# Nanobody substitutions against the microcompartment protein CcmK/EutM

The target is the microcompartment protein CcmK/EutM from Pseudomonadota.

Target sequence: MEKDLARHVIRVAFRNAAELQGLLVLLKEHCSAEEYKVYAAGIASAIDGIGAGLTNKVLSSHPDLAEEIEASLAKYDRLI

Starting nanobody, numbered sequentially like the target: QVQLVESGGGLVQTGGSLRLSCAASGRTDSIFAMGWFRQAPGKEREFVSSILWNSGRTFYANSVKGRFTISRDNAKNTVYLQMNSLKAEDTAVYYCAAATGFPTKLYREELYFYWGQGTQVTVSS

Folding the sequences together gives this model.
Amino acid sequence: MEKDLARHVIRVAFRNAAELQGLLVLLKEHCSAEEYKVYAAGIASAIDGIGAGLTNKVLSSHPDLAEEIEASLAKYDRLI
Amino acid sequence: QVQLVESGGGLVQTGGSLRLSCAASGRTDSIFAMGWFRQAPGKEREFVSSILWNSGRTFYANSVKGRFTISRDNAKNTVYLQMNSLKAEDTAVYYCAAATGFPTKLYREELYFYWGQGTQVTVSS
């Protein structure tokens, strides 16, 4: 895929993983420890799937994009 | 899911050195970063170091810069923490941690979904 599409795929993947992780905060505050544990495992599996199926797969075929993203993390402590 | 197993902890005198290892298994193709945290008795767990999986770029807490080195063996899915010039304040349980799929502030433990069991490091004077 072209680099500009690959960059978009990565931004979508990161946005969705971040939103799922934010859901963990809410669930931890409002669920029992037992119920939270069940949903946290499911959410972690979903985020793992985004990482393996989209993020790392795209970055493996676009090493120049991987460098760009990792430099952004080093400089700004986030993707810009 | 990802499983993490630490090894290499122990007792060492001040000024000494120790090397910790953490082997990752399971769905390791989902890993974005790995790191080390530590918890001393009666204190909160604190960031020590992290390494990005793809580039090997490293990050360190100010308290360990110049003394500790994080490294990675891609073929073994293993990260190492080389600890030199050890001080009494380095005494803690050291935890290996893995972050998947979401790049943000690597010093925050909320990023890391997977944790090892911890390994004790004791620095005696």
């Amino acid at each position: 895929m072209e680099k500009d599409l690959a960059r978009h795929v990565i931004r979508v993947a990161f946005r969705n993983a971040a939103e799922l992780q934010g859901l963990l905060v809410l669930l931890k505050e409002h669920c029992s420890a037992e119920e939270y544990k069940v949903y946290a495992a499911g959410i972690a599996s979903a985020i793992d799937g985004i990482g393996a199926g989209l993020t790392n797969k795209v970055l493996s075929s676009h090493p120049d994009l991987a460098e760009e993203i990792e430099a952004s993390l080093a400089k700004y402590d986030r993707l810009i | 899911q990802v499983q993490l197993v630490e090894s290499g902890g122990g007792l060492v005198q001040t000024g000494g050195s120790l090397r910790l290892s953490c082997a990752a298994s399971g769905r390791t193709d989902s890993i974005f970063a790995m790191g080390w945290f530590r918890q001393a008795p009666g204190k909160e767990r604190e960031f020590v170091s992290s390494i990005l999986w793809n580039s090997g770029r490293t990050f360190y807490a100010n308290s360990v810069k110049g003394r500790f080195t994080i490294s990675r063996d891609n073929a073994k899915n293993t990260v190492y923490l080389q600890m030199n010039s050890l001080k009494a304040e380095d005494t803690a349980v050291y935890y290996c941690a893995a972050a998947t799929g979401f790049p943000t502030k690597l010093y925050r433990e909320e990023l890391y979904f997977y944790w090892g069991q911890g390994t004790q490091v004791t620095v005696s004077s």

None of these binders has been made or tested, and all structures and binding effects are predictions.

## L52F

Leu52, in the binder's CDR2, packs against Glu70 on a target helix. Replacing it with phenylalanine does essentially nothing to predicted binding. The ring keeps the Glu70 contact and reaches target Leu73, while binder Phe32 picks up target Thr55. The added packing brings no clear benefit here, so the starting design remains the parent, the sequence on which the next mutant is built.

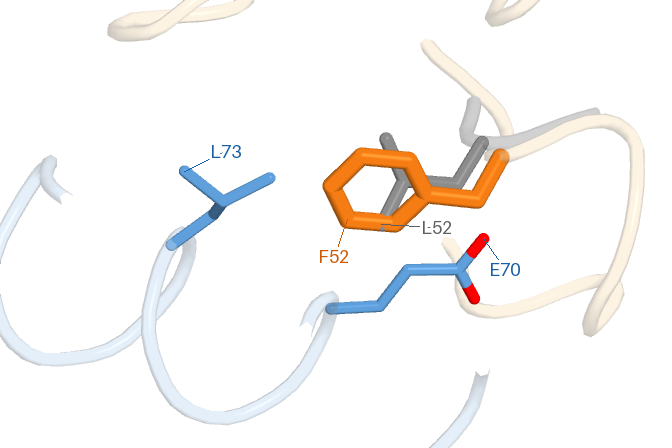
L52F beside target Glu70 and Leu73, with the old side chain in gray, the new one in orange and target residues in blue. Here and below, any dashes link polar atoms that lie close in one sampled model; the text counts only contacts that most of the models share.

## L111N

Leu111 in CDR3 only grazes target Gln21. The L111N mutant is predicted to be as good a binder as the parent. Asparagine hydrogen-bonds to Gln21, but binder Phe102 slides from target Ala17 and Ala18 toward Ile69 and Leu73, and binder Pro103 loses target Phe14. These changes may cancel out, and Leu111 stays.

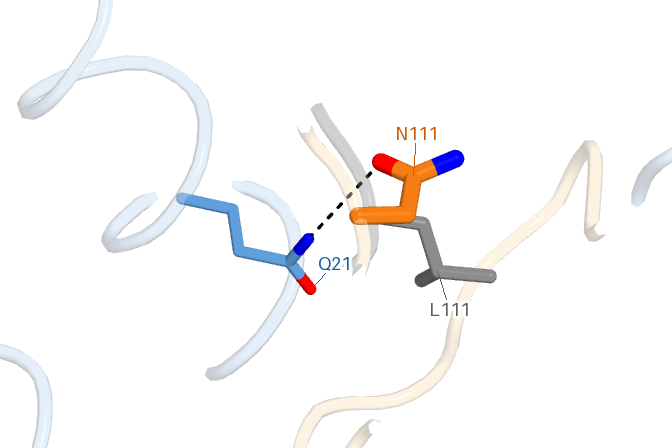
L111N with target Gln21.

## S30A

Ser30 in CDR1 rests against target Asp48. With S30A, the nanobody ends up binding about as well as before in the model. Alanine makes the same contact, suggesting that the hydroxyl is dispensable. Binder Phe102 and Pro103 again lose some packing, at no evident cost. The parent is unchanged.

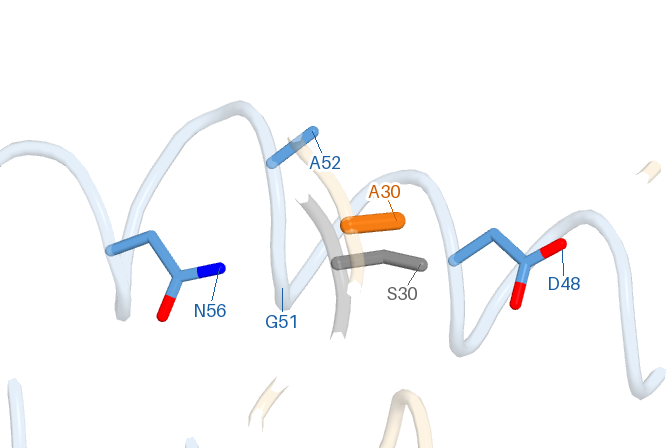
S30A with target Asp48, Gly51, Ala52 and Asn56.

## F32E

Phe32 in CDR1 has no persistent contact with the target in the parent. Once it becomes glutamate, the nanobody is expected to bind more loosely. No reliable binding arrangement emerges, so there are no new contacts to interpret. A charge may be poorly accommodated near target Thr55 and Leu73, or the loop may need a hydrophobic residue for support. Phe32 stays.

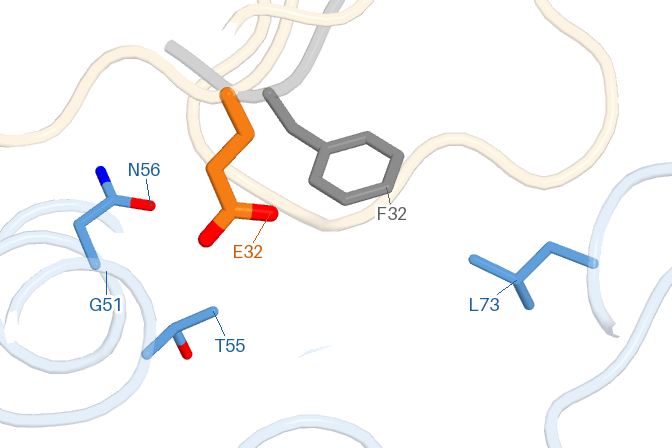
F32E with target Gly51, Thr55, Asn56 and Leu73.

## S30V

This substitution puts valine in place of Ser30, which lies against target Asp48. The binder bearing it is predicted to stick less well than the parent, and its placement on the target becomes uncertain. Since serine and alanine both fit, a plausible inference is that the site has too little room for a branched side chain. Serine is retained.

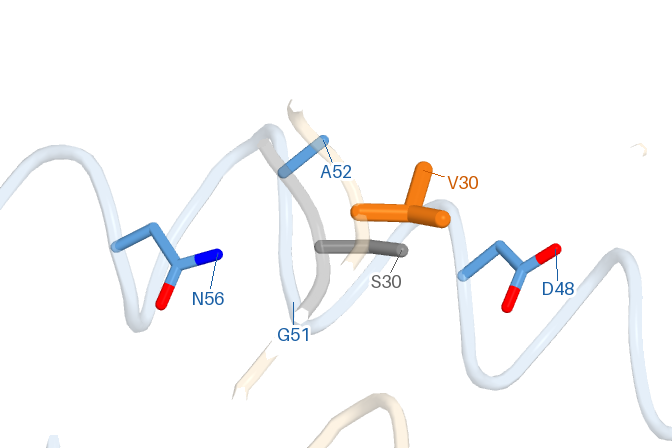
S30V with target Asp48, Gly51, Ala52 and Asn56.

## F113Y

Phe113 in CDR3 packs against target Gln21, Leu24 and Ile47. Changing it to tyrosine improves predicted binding. The ring now lies against target Ala40 and Ala44, whose small side chains leave a shallow helical surface that can suit a flat aromatic group. No hydrogen bond to the target appears, so the gain may come from the ring's new position. This mutant becomes the parent.

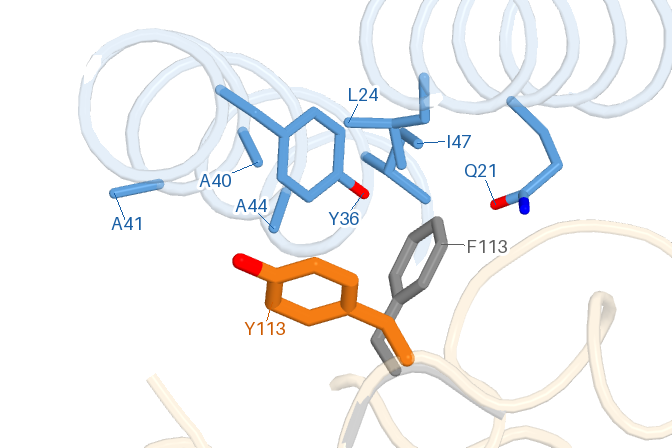
F113Y with target Gln21, Leu24, Ala40, Ala44 and Ile47.

## L52F with Tyr113 present

In the new parent, binder Leu52 still touches target Glu70. The L52F mutant is computed to be about as good a binder as this parent. Phenylalanine again extends to target Leu73, while binder Arg57 loses its packing on target Ala74. The exchange seems to be even, and leucine stays.

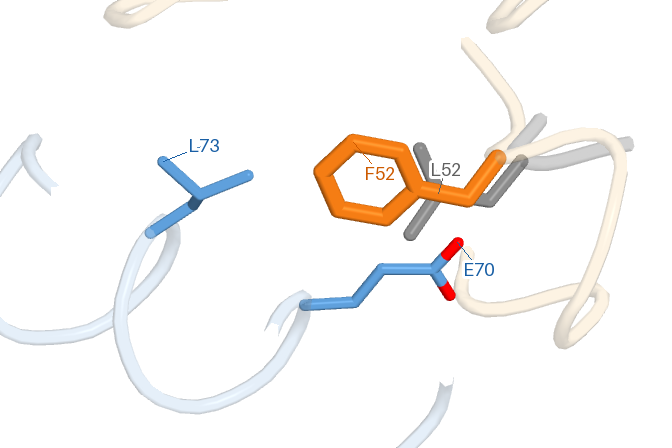
L52F with target Glu70 and Leu73.

## D29Y

Asp29 in CDR1 packs on target Ala52 and forms a backbone hydrogen bond with target Asn56. With D29Y, the nanobody ends up with much weaker predicted binding.

Tyrosine keeps the backbone bond but loses Ala52, and the whole binder shifts. Binder Arg27 and Ser30 leave target Asp48, and binder Ile31 loses its backbone bond with Asn56. New contacts form elsewhere but do not compensate. The large ring probably cannot fit where CDR1 lies close to the helix, so Asp29 is kept.

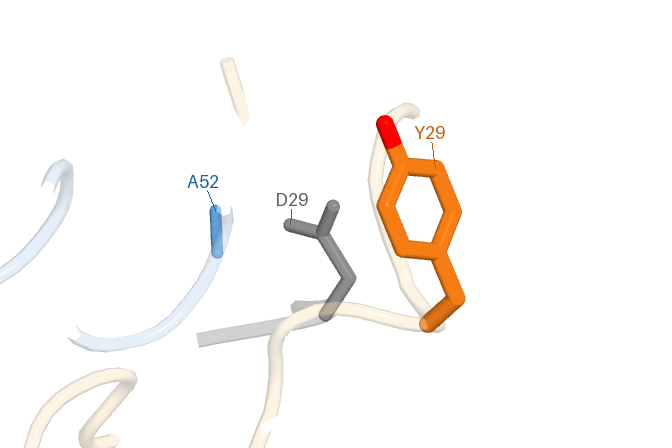
D29Y with target Ala52.

## F32I and L111K

This mutant carries two substitutions. In the current parent, binder Phe32 packs on target Phe14 and Leu73, while binder Leu111 has no lasting target contact. Once both changes are made, the nanobody is predicted to bind more tightly.

Ile32 settles on target Thr55, and Lys111 just brushes target Gln21. Binder Arg57 gains a salt bridge with target Glu67, Phe102 a backbone hydrogen bond with target Gln21, and Thr104 a contact with target Asp77. Binder Lys105 also escapes the like charge of target Arg78. The loops may be better seated, but this mutant cannot tell us which substitution is responsible. Both are carried forward.

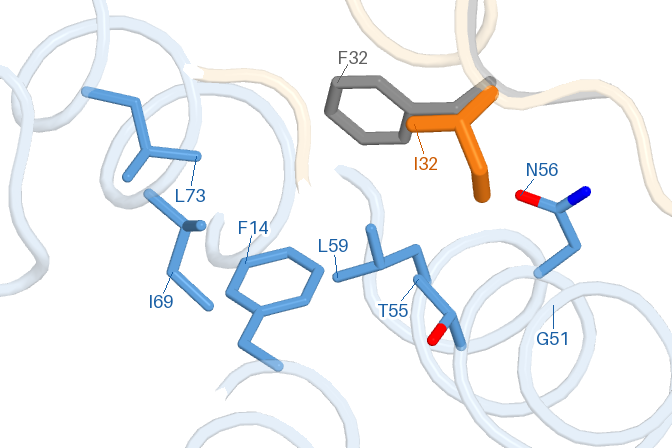
F32I with target Phe14, Thr55, Asn56 and Leu73.

## I32K

Binder Ile32 now packs on target Thr55. The binder bearing lysine here is expected to stick far less well than the parent, and it finds no dependable position on the target. Glutamate was also unfavorable at this site, which suggests that the difficulty lies in burying a charge of either sign. Isoleucine stays.

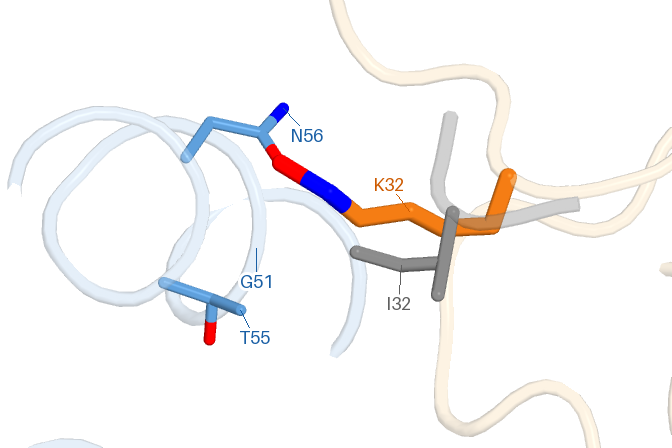
I32K with target Gly51, Thr55 and Asn56.

## L52F with Ile32, Lys111 and Tyr113 present

Binder Leu52 continues to rest on target Glu70. In this parent, L52F greatly improves predicted binding. The ring packs on Glu70 and Leu73, just as it did in the earlier mutants, so its contacts do not explain the difference.

One possibility is that removing Phe32 from target Leu73 lets Phe52 use that surface more effectively. The general lesson is that a substitution's effect depends on the surrounding sequence. Phe52 joins the parent.

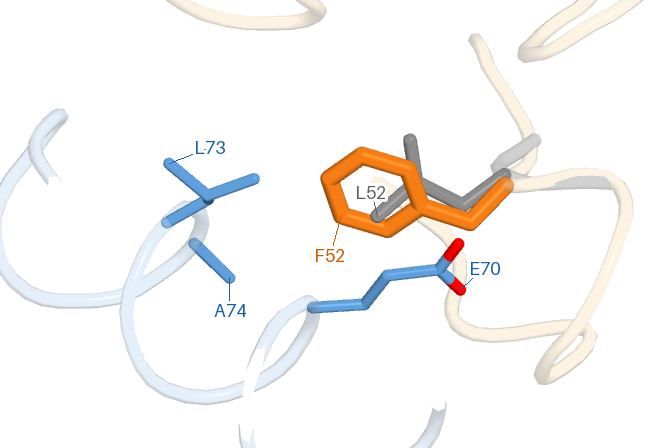
L52F with target Glu70, Leu73 and Ala74.

## P103M

Pro103 in CDR3 sits against the hydrophobic target residues Phe14 and Leu73. The P103M mutant is predicted to be a much worse binder than the parent. Methionine keeps both partners and adds target Leu59, but binder Phe102 loses Phe14, and binder Ser55 loses its packing and backbone bond with target Glu70. Proline's compact ring and restricted backbone probably hold the loop in a shape that suits its neighbors. Pro103 is retained.

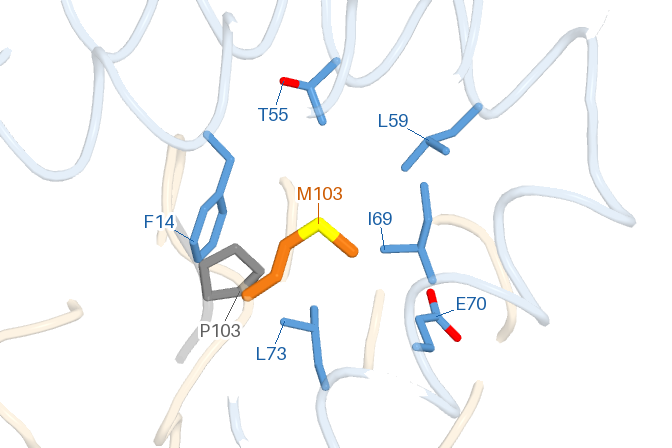
P103M with target Phe14, Leu59, Glu70 and Leu73.

## G101F

Gly101 in CDR3 makes only glancing contact with target Phe14, Ala17, Gln21 and Ile47. With G101F, modelled binding ends up about where it was. The new ring packs on Ala17, Gln21 and Ile47, and binder Phe102 gains target Thr55, Leu59 and Ile69. However, binder Arg27 loses a hydrogen bond to the backbone of target Ser45, and binder Asp29 and Asn54 lose packing. Gains in CDR3 seem to be offset in the other loops, and glycine stays.

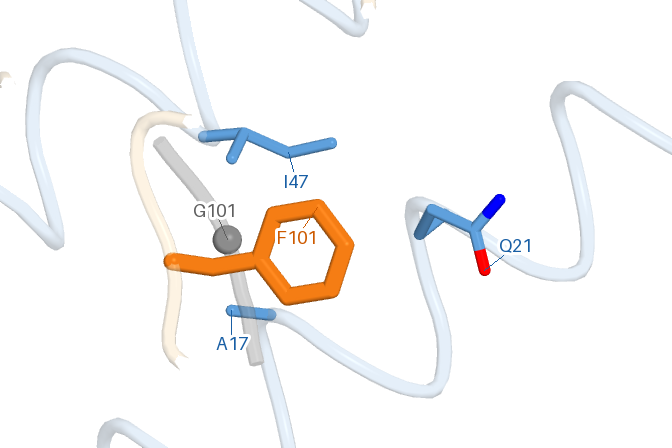
G101F with target Ala17, Gln21 and Ile47.

## I32F

This substitution restores the original phenylalanine in place of binder Ile32, which touches target Thr55. Once it is made, the nanobody binds more loosely in the prediction.

The ring contacts target Phe14, Gly51, Thr55 and Asn56, but binder Ile31 and Asn54 lose their hydrogen bonds with Asn56, and binder Arg27 loses its bond to target Ser45. Despite some gains elsewhere, the extra bulk appears to disturb this polar network. Because Lys111 is unchanged, the comparison shows that isoleucine itself is favored in this background, and it is kept.

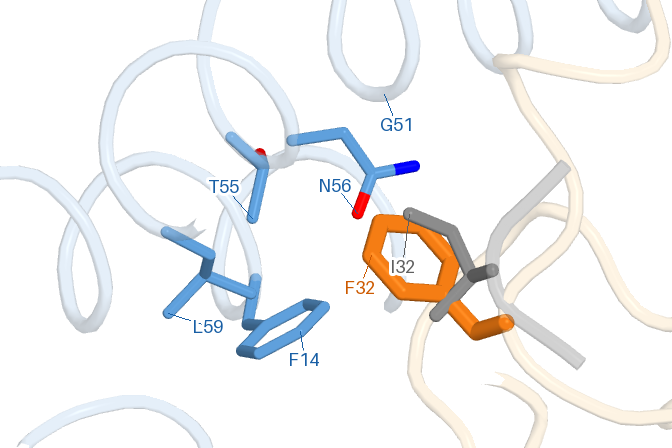
I32F with target Phe14, Gly51, Thr55 and Asn56.

## S55R

Ser55 in CDR2 packs on target Glu70 and hydrogen-bonds to it through both side chain and backbone. The binder bearing S55R is predicted to stick better than the parent.

Arginine keeps the backbone bond and the Glu70 packing, extends over target Ala66, and forms a salt bridge with target Glu67. Binder Arg57 also engages Glu70, and binder Lys105 forms a salt bridge with target Asp77. A long, positive side chain plausibly suits this acidic stretch of helix. This mutant becomes the parent.

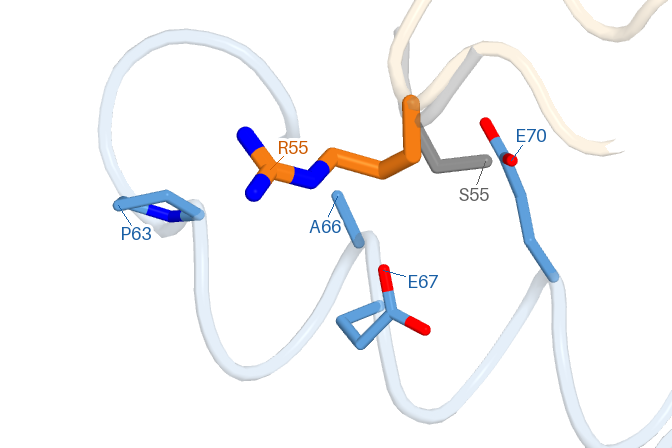
S55R with target Ala66, Glu67 and Glu70.

## F52R

Binder Phe52 covers target Glu70 and Leu73. Replacing it with arginine reduces predicted binding. Arg52 forms a salt bridge with Glu70 and still touches Leu73, but binder Arg55 and Arg57 lose their backbone bonds with Glu70, and Arg57 loses its salt bridge with target Glu67. Another arginine may compete with its neighbors while covering Leu73 less well than a ring does. Phe52 stays.

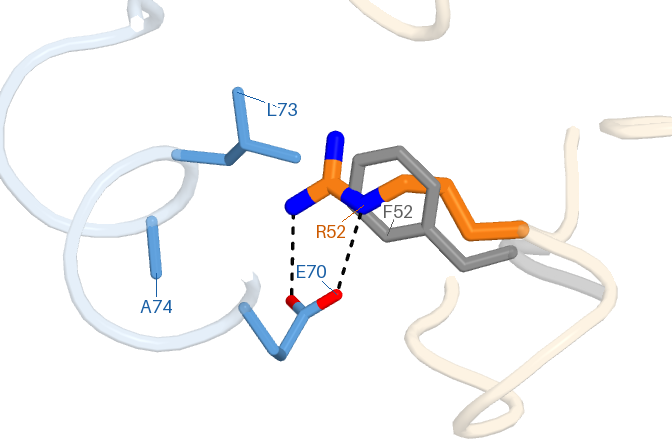
F52R with target Glu70, Leu73 and Ala74.

## G56R

Gly56 in CDR2 is only lightly in touch with target Glu70. The G56R mutant is computed to be a far worse binder than the parent. The arginine finds no stable partner on the target. Binder Phe52 loses target Leu73, and binder Arg55 loses both its Glu67 salt bridge and its backbone bond with Glu70. Glycine can adopt backbone angles that strain other residues, and this turn probably depends on that freedom. Gly56 is retained.

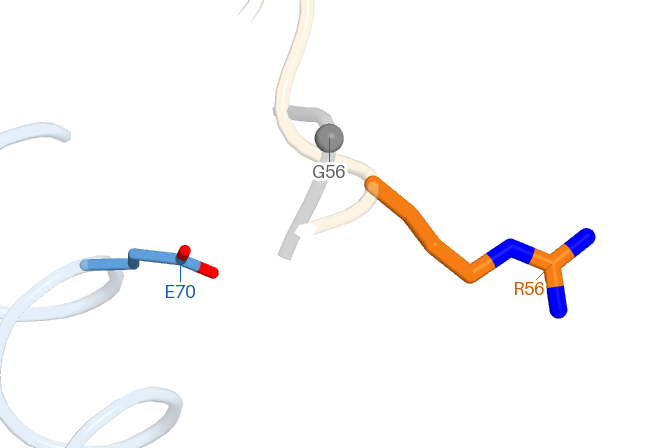
G56R with target Glu70.

## R55K

Binder Arg55 packs on target Ala66 and Glu70, pairs with Glu67, and makes a backbone bond with Glu70. With R55K, the nanobody is expected to bind about as well as before. Lysine preserves the packing and the backbone bond, and lies against Glu67 without a defined salt bridge. Length and positive charge may therefore matter more than that particular ion pair. The parent keeps arginine.

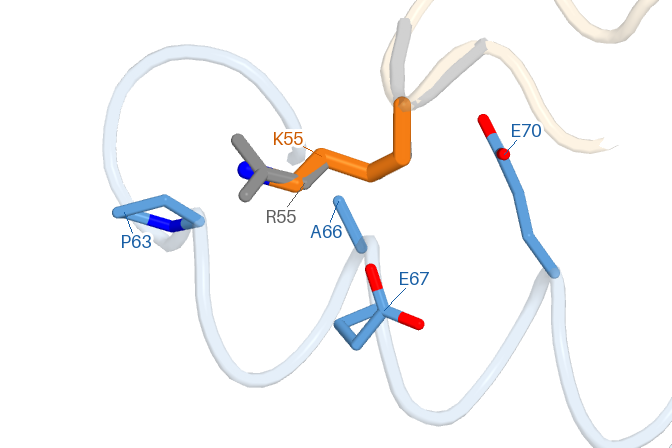
R55K with target Ala66, Glu67 and Glu70.

## R55G

This substitution removes the binder side chain that spans target Ala66, Glu67 and Glu70. Once glycine is in place, the nanobody is predicted to bind more loosely. At this position only the backbone bond with Glu70 survives. Elsewhere, binder Lys105 trades its salt bridge with target Asp77 for simple packing, and binder Glu110 loses target Val25. Together with the serine and lysine results, this suggests that a long, basic side chain contributes here. Arg55 stays.

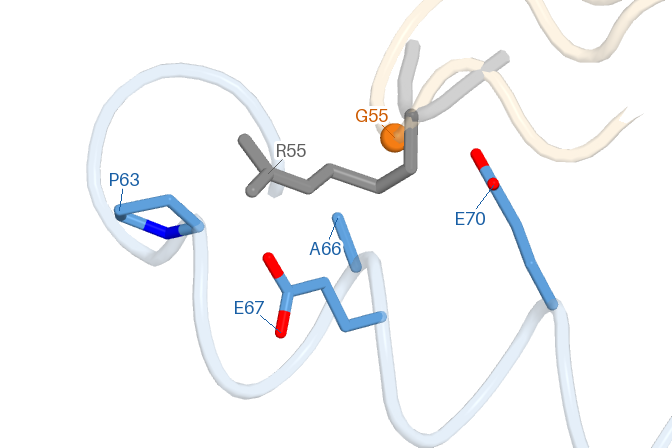
R55G with target Ala66, Glu67 and Glu70.

## The final design and what the target favors

The best design overall carries F32I, L52F, S55R, L111K and F113Y. It is predicted to bind much better than the starting nanobody, and its interface is modelled with confidence.

Final sequence: QVQLVESGGGLVQTGGSLRLSCAASGRTDSIIAMGWFRQAPGKEREFVSSIFWNRGRTFYANSVKGRFTISRDNAKNTVYLQMNSLKAEDTAVYYCAAATGFPTKLYREEKYYYWGQGTQVTVSS

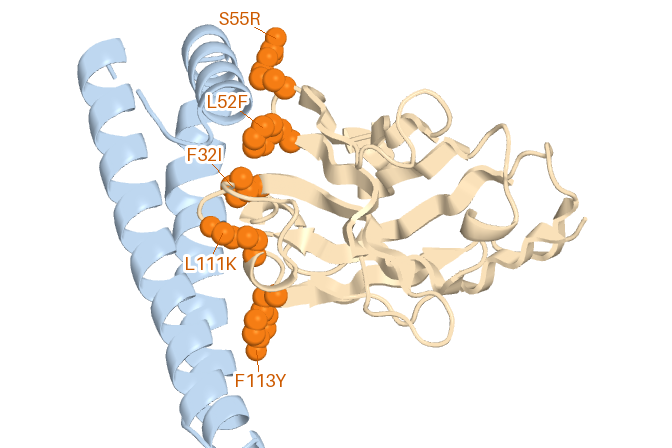
The final complex, with the target in pale blue, the binder in pale orange and the side chains that differ from the start as orange spheres.

Along the target helix bearing Asp48, Thr55 and Asn56, the predictions favor a close-fitting CDR1. Binder Arg27 and Ser30 rest on Asp48, to which Thr100 and Tyr114 of CDR3 hydrogen-bond, while the backbones of binder residues 29 and 31 bond with Asn56. Position 30 does best with a small side chain, and position 32 with a moderately sized hydrophobic one such as isoleucine.

At target Glu67 and Glu70, the predictions favor a long, basic residue at binder position 55, alongside Arg57, with glycine preserved between them. Binder Lys105 supplies another positive charge opposite target Asp77.

The hydrophobic patch at target Phe14 and Leu73 is covered by binder Phe102 and Pro103. Phe52 also reaches Leu73, although its predicted benefit appears only with Ile32 and Lys111 present. The surface at target Leu24, Ala40 and Ala44 favors tyrosine at binder position 113.

The predictions argue against a large ring at binder position 29, valine at 30, either charge at 32, arginine at 52 or 56, glycine at 55, and methionine in place of Pro103. Across these mutants, an added contact tends to be of little use when it displaces those its neighbors already make.